# Nanobody variants against Archaeoglobus fulgidus AF_0022

The target was the uncharacterized protein AF_0022 from Archaeoglobus fulgidus.

Target sequence: MKVKVTLSAVQFRSLVDYESRSFHLDLGEGSTLGDAVRAVEEMLSAEIEPLLERGNVRIMMNNSLVDYQKEKNRVLNDGDALIFITPISGG

Starting nanobody, numbered sequentially along the chain: EVQLVESGGGLVQPGGSLTLSCAASGFTISTHLLAWYRQAPGKKRELVAYIQSDGEILYMKSVKGRFTISRDNAKNSVYLQMNSLRAEDTAVYYCAAYDLAVGKLYWGQGTLVTVSS

Folding the sequences together gives this model.
Amino acid sequence: MKVKVTLSAVQFRSLVDYESRSFHLDLGEGSTLGDAVRAVEEMLSAEIEPLLERGNVRIMMNNSLVDYQKEKNRVLNDGDALIFITPISGG
Amino acid sequence: EVQLVESGGGLVQPGGSLTLSCAASGFTISTHLLAWYRQAPGKKRELVAYIQSDGEILYMKSVKGRFTISRDNAKNSVYLQMNSLRAEDTAVYYCAAYDLAVGKLYWGQGTLVTVSS
Repeated sequence: MKVKVTLSAVQFRSLVDYESRSFHLDLGEGSTLGDAVRAVEEMLSAEIEPLLERGNVRIMMNNSLVDYQKEKNRVLNDGDALIFITPISGG
Repeated sequence: EVQLVESGGGLVQPGGSLTLSCAASGFTISTHLLAWYRQAPGKKRELVAYIQSDGEILYMKSVKGRFTISRDNAKNSVYLQMNSLRAEDTAVYYCAAYDLAVGKLYWGQGTLVTVSS
């Protein structure tokens, strides 16, 4: 299945420029949100889960903000969109 | 057995060019995400570029505009054209394929690229 990933958070600016911040992940059937995060970590050689744990980066899934710690075992569907953001309101 | 075999590495002067090749066997690349990684001495392995099965490409910022990734499904191969090479591009370059069934990358053995005057 395919999941779209967008790296909008400022923490990713050293890795990709703005025009290249979106890409697709190919994931196995039944993959979870945590699996997607780990796949991004593996592909980019980056540590992302610590940023999510501290709140420096948040995830929007299909235009809704996600509580990663509570929802990391949530199963993804083909065509889901994940946007990694930096909280604007002093997060 | 699944294998990825890199070739084309060597010694080149700054500003020079090299083409790396990666031949796959034991699977058909047409349905796989393929990538190039590199590992400089004393550093972690890092992504350079990838190309999706549908042709979508991502370049890391450090190489964008200088490197070009491509695939040839008929030859079961992936390539990396490296232009305007710099000393910081010195590394062992690895070909990789993403295995959806395992959720992991398969790795080649690597090919050394040295950029030195």

All structures and binding effects described here were predicted by computation, and none was measured.

## E56H

The first mutant replaced the acidic E56 in the binder's CDR2 with histidine. The starting design had no reliable pose on the target, so the contacts of E56 were unknown. The change was predicted to be neutral, and the mutant could not be placed reliably either.

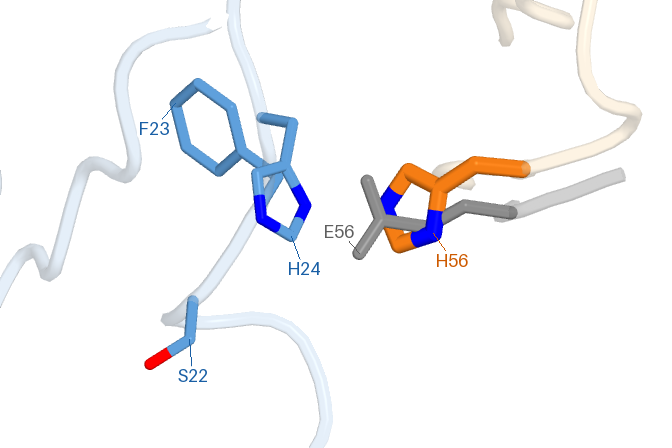
E56H near target S22, F23 and H24, with the old side chain in gray, the new one in orange and target residues in blue. Only one of the repeated predictions is pictured each time, with dashes for its possible hydrogen bonds; the text goes by what most predictions agree on, which may be fewer bonds.

## Y98L

In CDR3, the aromatic Y98, which had no assignable contacts, became a smaller, aliphatic leucine. The prediction was neutral. The binding mode remained unresolved, and the starting design was retained.

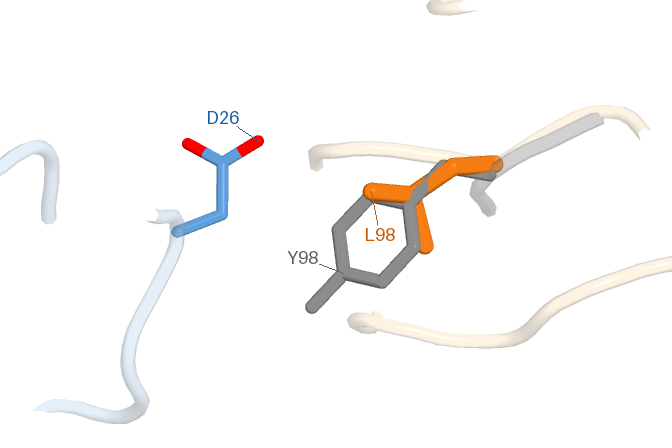
Y98L near target D26, with the old binder superimposed on the new pose.

## L33V and D54W

This mutant shortened L33 in CDR1 to valine and exchanged the acidic D54 in CDR2 for a bulky tryptophan. Neither original residue had a known partner. Together the changes were predicted to be neutral, and no dependable pose emerged. Neither was kept.

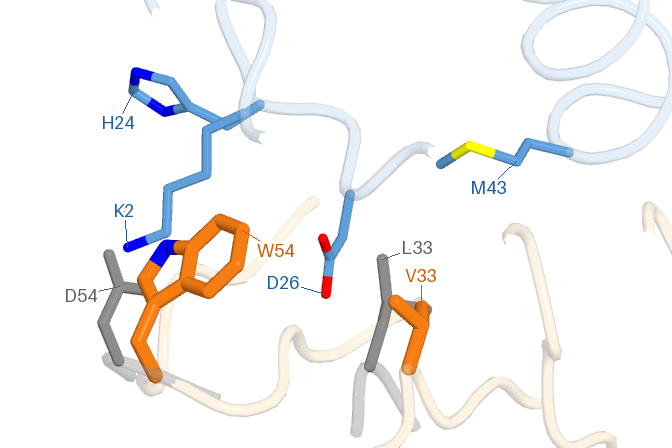
L33V and D54W with target K2, H24, D26 and M43.

## Y50R

Arginine introduced a positive charge in place of the CDR2 residue Y50, whose contacts were likewise undefined. This change was also predicted to be neutral, leaving the mutant as poor as the starting design and its placement still uncertain.

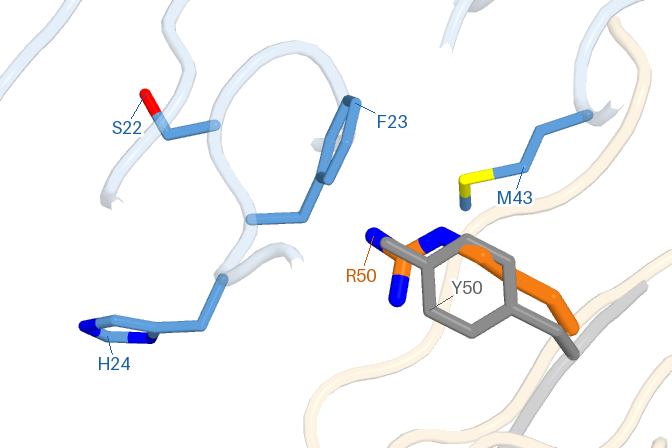
Y50R with target S22, F23, H24 and M43.

## K104Y

K104 in CDR3, also without an established partner, gave up its charge for the aromatic ring of tyrosine. The predicted effect was neutral. There was still no trustworthy complex to interpret, and the starting sequence remained the best design so far.

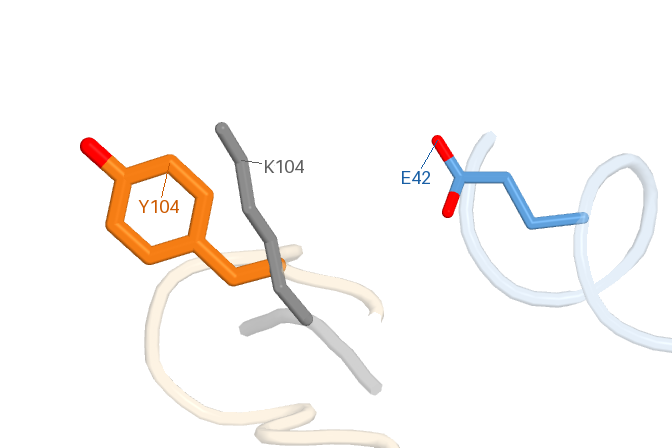
K104Y near target E42.

## L100F and L105R

Two CDR3 leucines with undefined contacts were replaced together, L100 by phenylalanine and L105 by arginine. The pair was predicted to be beneficial, and this mutant became the best design so far.

The binder now adopted a defined pose, in which F100 lay against target D26 while R105 packed against target E42 and formed a salt bridge with it. A charge pair that leucine could not supply may have helped to anchor the loop, although this mutant did not separate the contributions of the two changes.

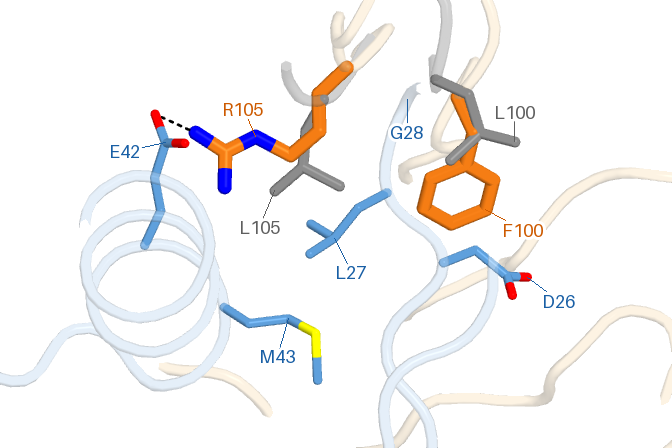
L100F and L105R with target D26, L27, G28, E42 and M43.

## E56S

In the new background, E56 in CDR2 was shortened to serine. The glutamate had rested against target F23 and hydrogen-bonded to the backbone and side chain of target H24, both in a strand. The change was predicted to be neutral and was not kept. The mutant did lack a reliable pose, perhaps because serine was too short to reach the strand, but its overall standing was about the same.

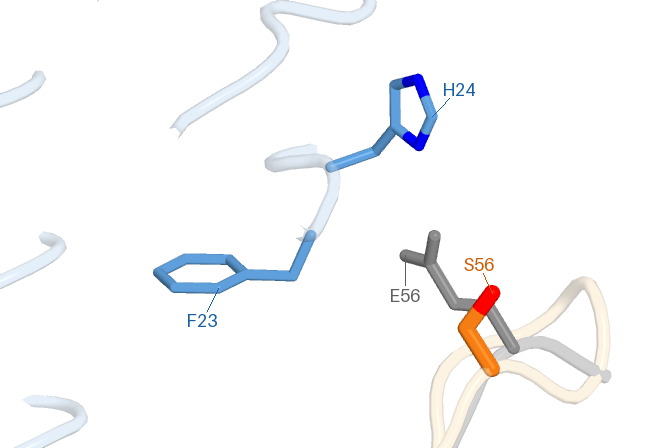
E56S beside target F23 and H24.

## L58G and F100N

This mutant removed the side chain of L58 in CDR2 and put a polar asparagine in place of F100 in CDR3. L58 had contacted the target loop residues V16 and S20, and F100 had contacted target D26.

The combination was predicted to be deleterious and was discarded. The binder could no longer be placed with confidence. Loss of nonpolar packing was a plausible cause, as was the added flexibility of glycine, but neither change could be blamed individually.

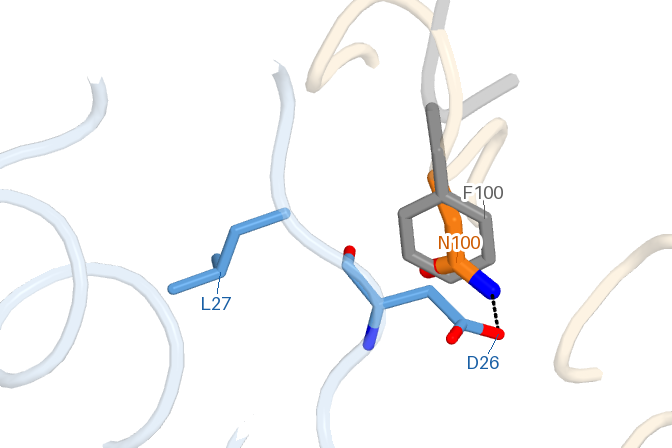
F100N with target D26 and L27.

## Y98L in the F100/R105 background

Y98L was tested again, now in the design carrying F100 and R105, where the CDR3 tyrosine lay against M43 of a target helix. This time it was predicted to be strongly beneficial, and it was carried forward.

L98 made no persistent target contact, and binder K61 lost its packing against target S14, so new contacts did not explain the gain. The smaller side chain may have let CDR3 settle more comfortably beside the helix. Its earlier neutrality suggested that any such relief mattered only once the neighbouring changes had established a pose.

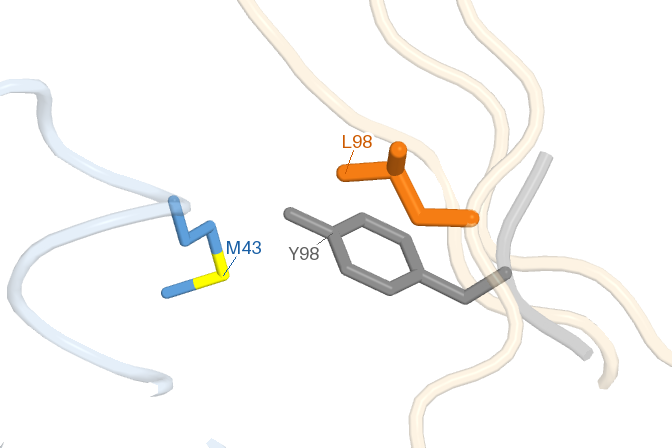
Y98L near target M43.

## G55L

G55 in CDR2, which had no stable contact with the target, was changed to leucine. A neutral effect was predicted, and glycine was retained. L55 found no lasting partner either, which probably explained why the extra hydrophobic bulk added nothing. Elsewhere, a backbone hydrogen bond appeared between binder A101 and target D26.

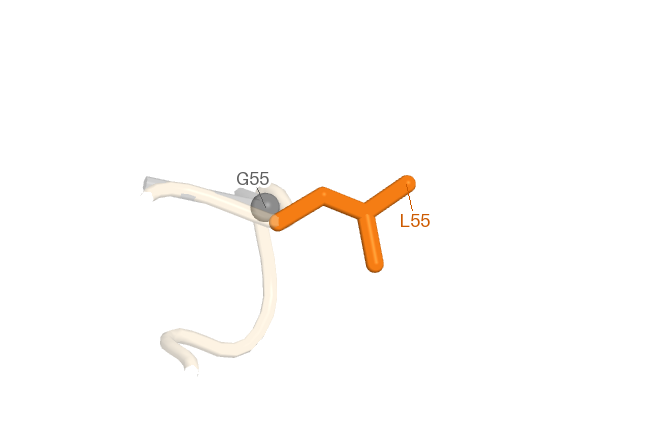
G55L, with no target residue close enough to be drawn.

## T28S and D99N

T28S removed a methyl group in CDR1, and D99N removed a negative charge in CDR3. Neither original residue had consistently touched the target. The mutant was predicted to be neutral and was set aside.

S28 and N99 also lacked steady contacts, consistent with a minor role in the interface. Binder Y37 gained a hydrogen bond to the backbone of target E42, while binder E56 lost its packing against target F23.

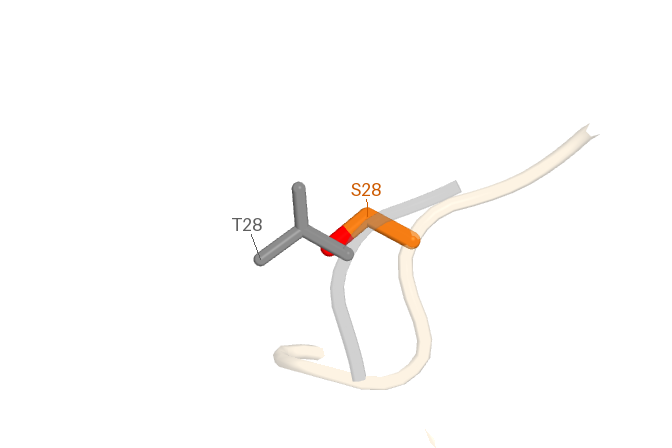
T28S, with no target residue within drawing range.

## R105A

R105 in CDR3, which had packed against target E42 and formed a salt bridge with it, was cut back to alanine. The truncation was predicted to be deleterious, so arginine stayed.

A105 only grazed E42. Binder F100 gained contact with target L25, but the framework lost the packing of Y37 against target M43, that of M60 against target L44, and the hydrogen bond from K61 to the backbone of target R13. This single change supported a role for R105 itself, probably as an anchor that also positioned the wider interface.

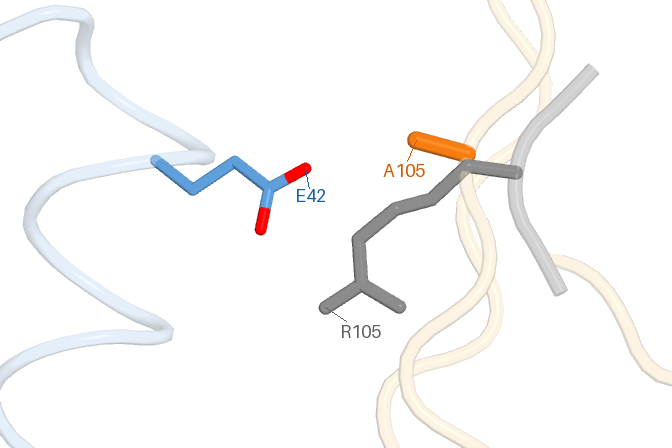
R105A beside target E42.

## H32F

Phenylalanine replaced H32 in CDR1, a residue with no sustained target contact. The change was predicted to be beneficial and joined Y98L, L100F and L105R in the best design so far. F32 made no sustained contact either, leaving the gain without a direct explanation. A less polar ring might have improved packing within the nanobody and steadied its binding loops.

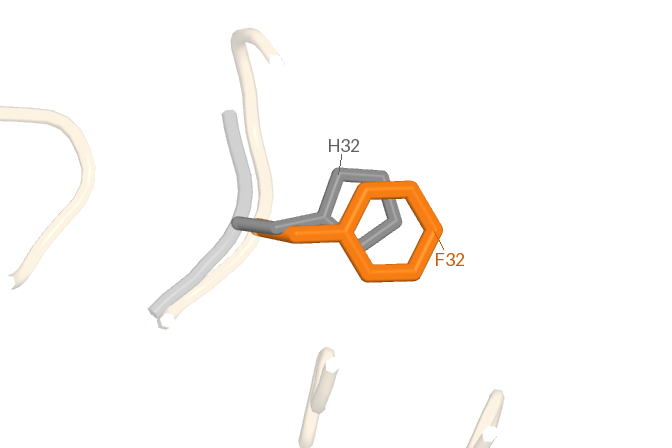
H32F, with no target residue near enough to be shown.

## F100L and R105K

In CDR3, F100 was returned to leucine and R105 was changed to lysine. By this stage F100 lay against A39 and E42 of the target helix, and R105 both packed against E42 and paired with its charge. The double mutant was predicted to be deleterious and was not adopted.

L100 contacted target A39 and M43, while K105 kept the salt bridge but lost the packing. Binder L33, Y50 and L58 gained contacts with target M43, F23 and V16, respectively, without compensating. The flat phenyl and guanidinium groups may have covered E42 better than their replacements, though the effects could not be separated.

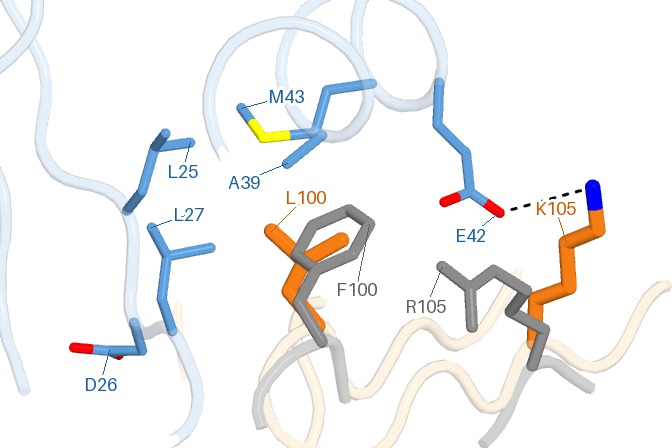
F100L and R105K with target L25, D26, L27, A39, E42 and M43.

## E56Q

E56 in CDR2 became glutamine, which is similar in size but uncharged. The glutamate had packed against target F23 and H24 and hydrogen-bonded to the backbone and side chain of H24. The predicted effect was deleterious, and glutamate was retained.

Q56 preserved the hydrogen bonds and the F23 contact but no longer packed against H24. Elsewhere, binder K44 gained a salt bridge with target E47, and binder Y50 and L58 gained packing against target F23 and V16, respectively. A carboxylate may have suited H24 better than an amide. Any such preference appeared to depend on context, since histidine and serine had been neutral in weaker backgrounds.

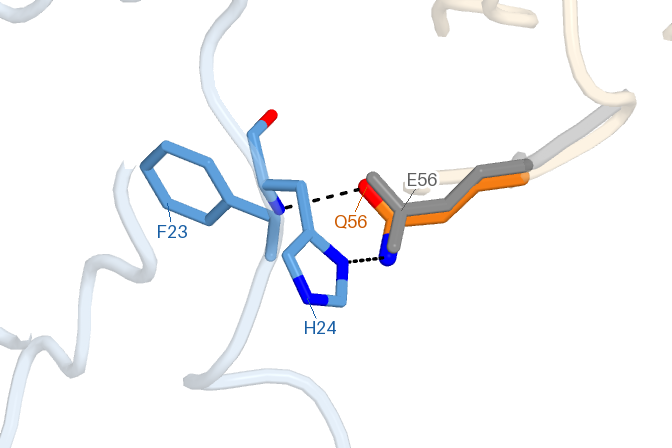
E56Q beside target F23 and H24.

## H32F, Y98L, L100F and L105R combined

The best design overall carried these four changes. It was predicted to be far better than the starting design, and its interface was modelled with moderate confidence.

Final sequence: EVQLVESGGGLVQPGGSLTLSCAASGFTISTFLLAWYRQAPGKKRELVAYIQSDGEILYMKSVKGRFTISRDNAKNSVYLQMNSLRAEDTAVYYCAALDFAVGKRYWGQGTLVTVSS

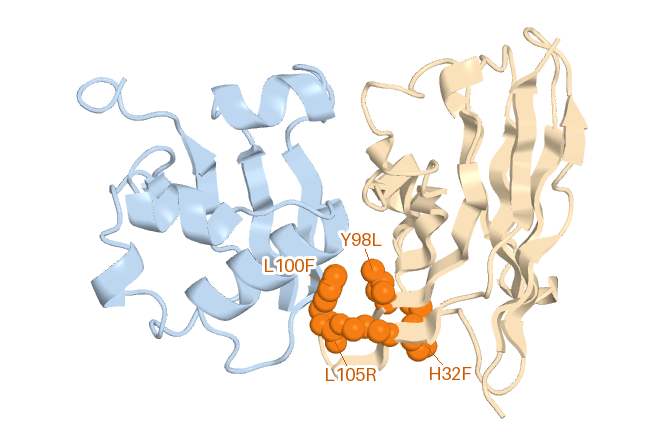
The whole final complex, with the target in pale blue, the binder in pale orange and the side chains that differ from the start as orange spheres.

The predictions favored a binder that engaged three regions of the target. At the helix spanning target A39 to L44, they favored an aromatic F100 together with R105, whose long, positive side chain both covered target E42 and paired with its charge. Binder Y37 and Y50 supplied aromatic packing against target M43, and binder L47 and M60 supplied nonpolar packing against target L44.

Along the target strands, an acidic E56 was preferred to glutamine beside target F23 and H24, accompanied by a hydrogen bond from binder Q52 to the H24 backbone and a salt bridge from binder D54 to target K2. The target segment from R13 to S20 was met by the binder's hydrophobic L58 and M60, by backbone hydrogen bonding from K61, and by K64, which paired with target D17. The framework roles rested on modelled contacts alone, as those positions were never varied.

Away from direct contact, the predictions favored phenylalanine at binder position 32 and, once F100 and R105 were present, leucine over tyrosine at 98. They argued against truncating R105, replacing E56 with its amide, or giving up F100 together with either L58 or R105, and they offered no reward for hydrophobic bulk at position 55.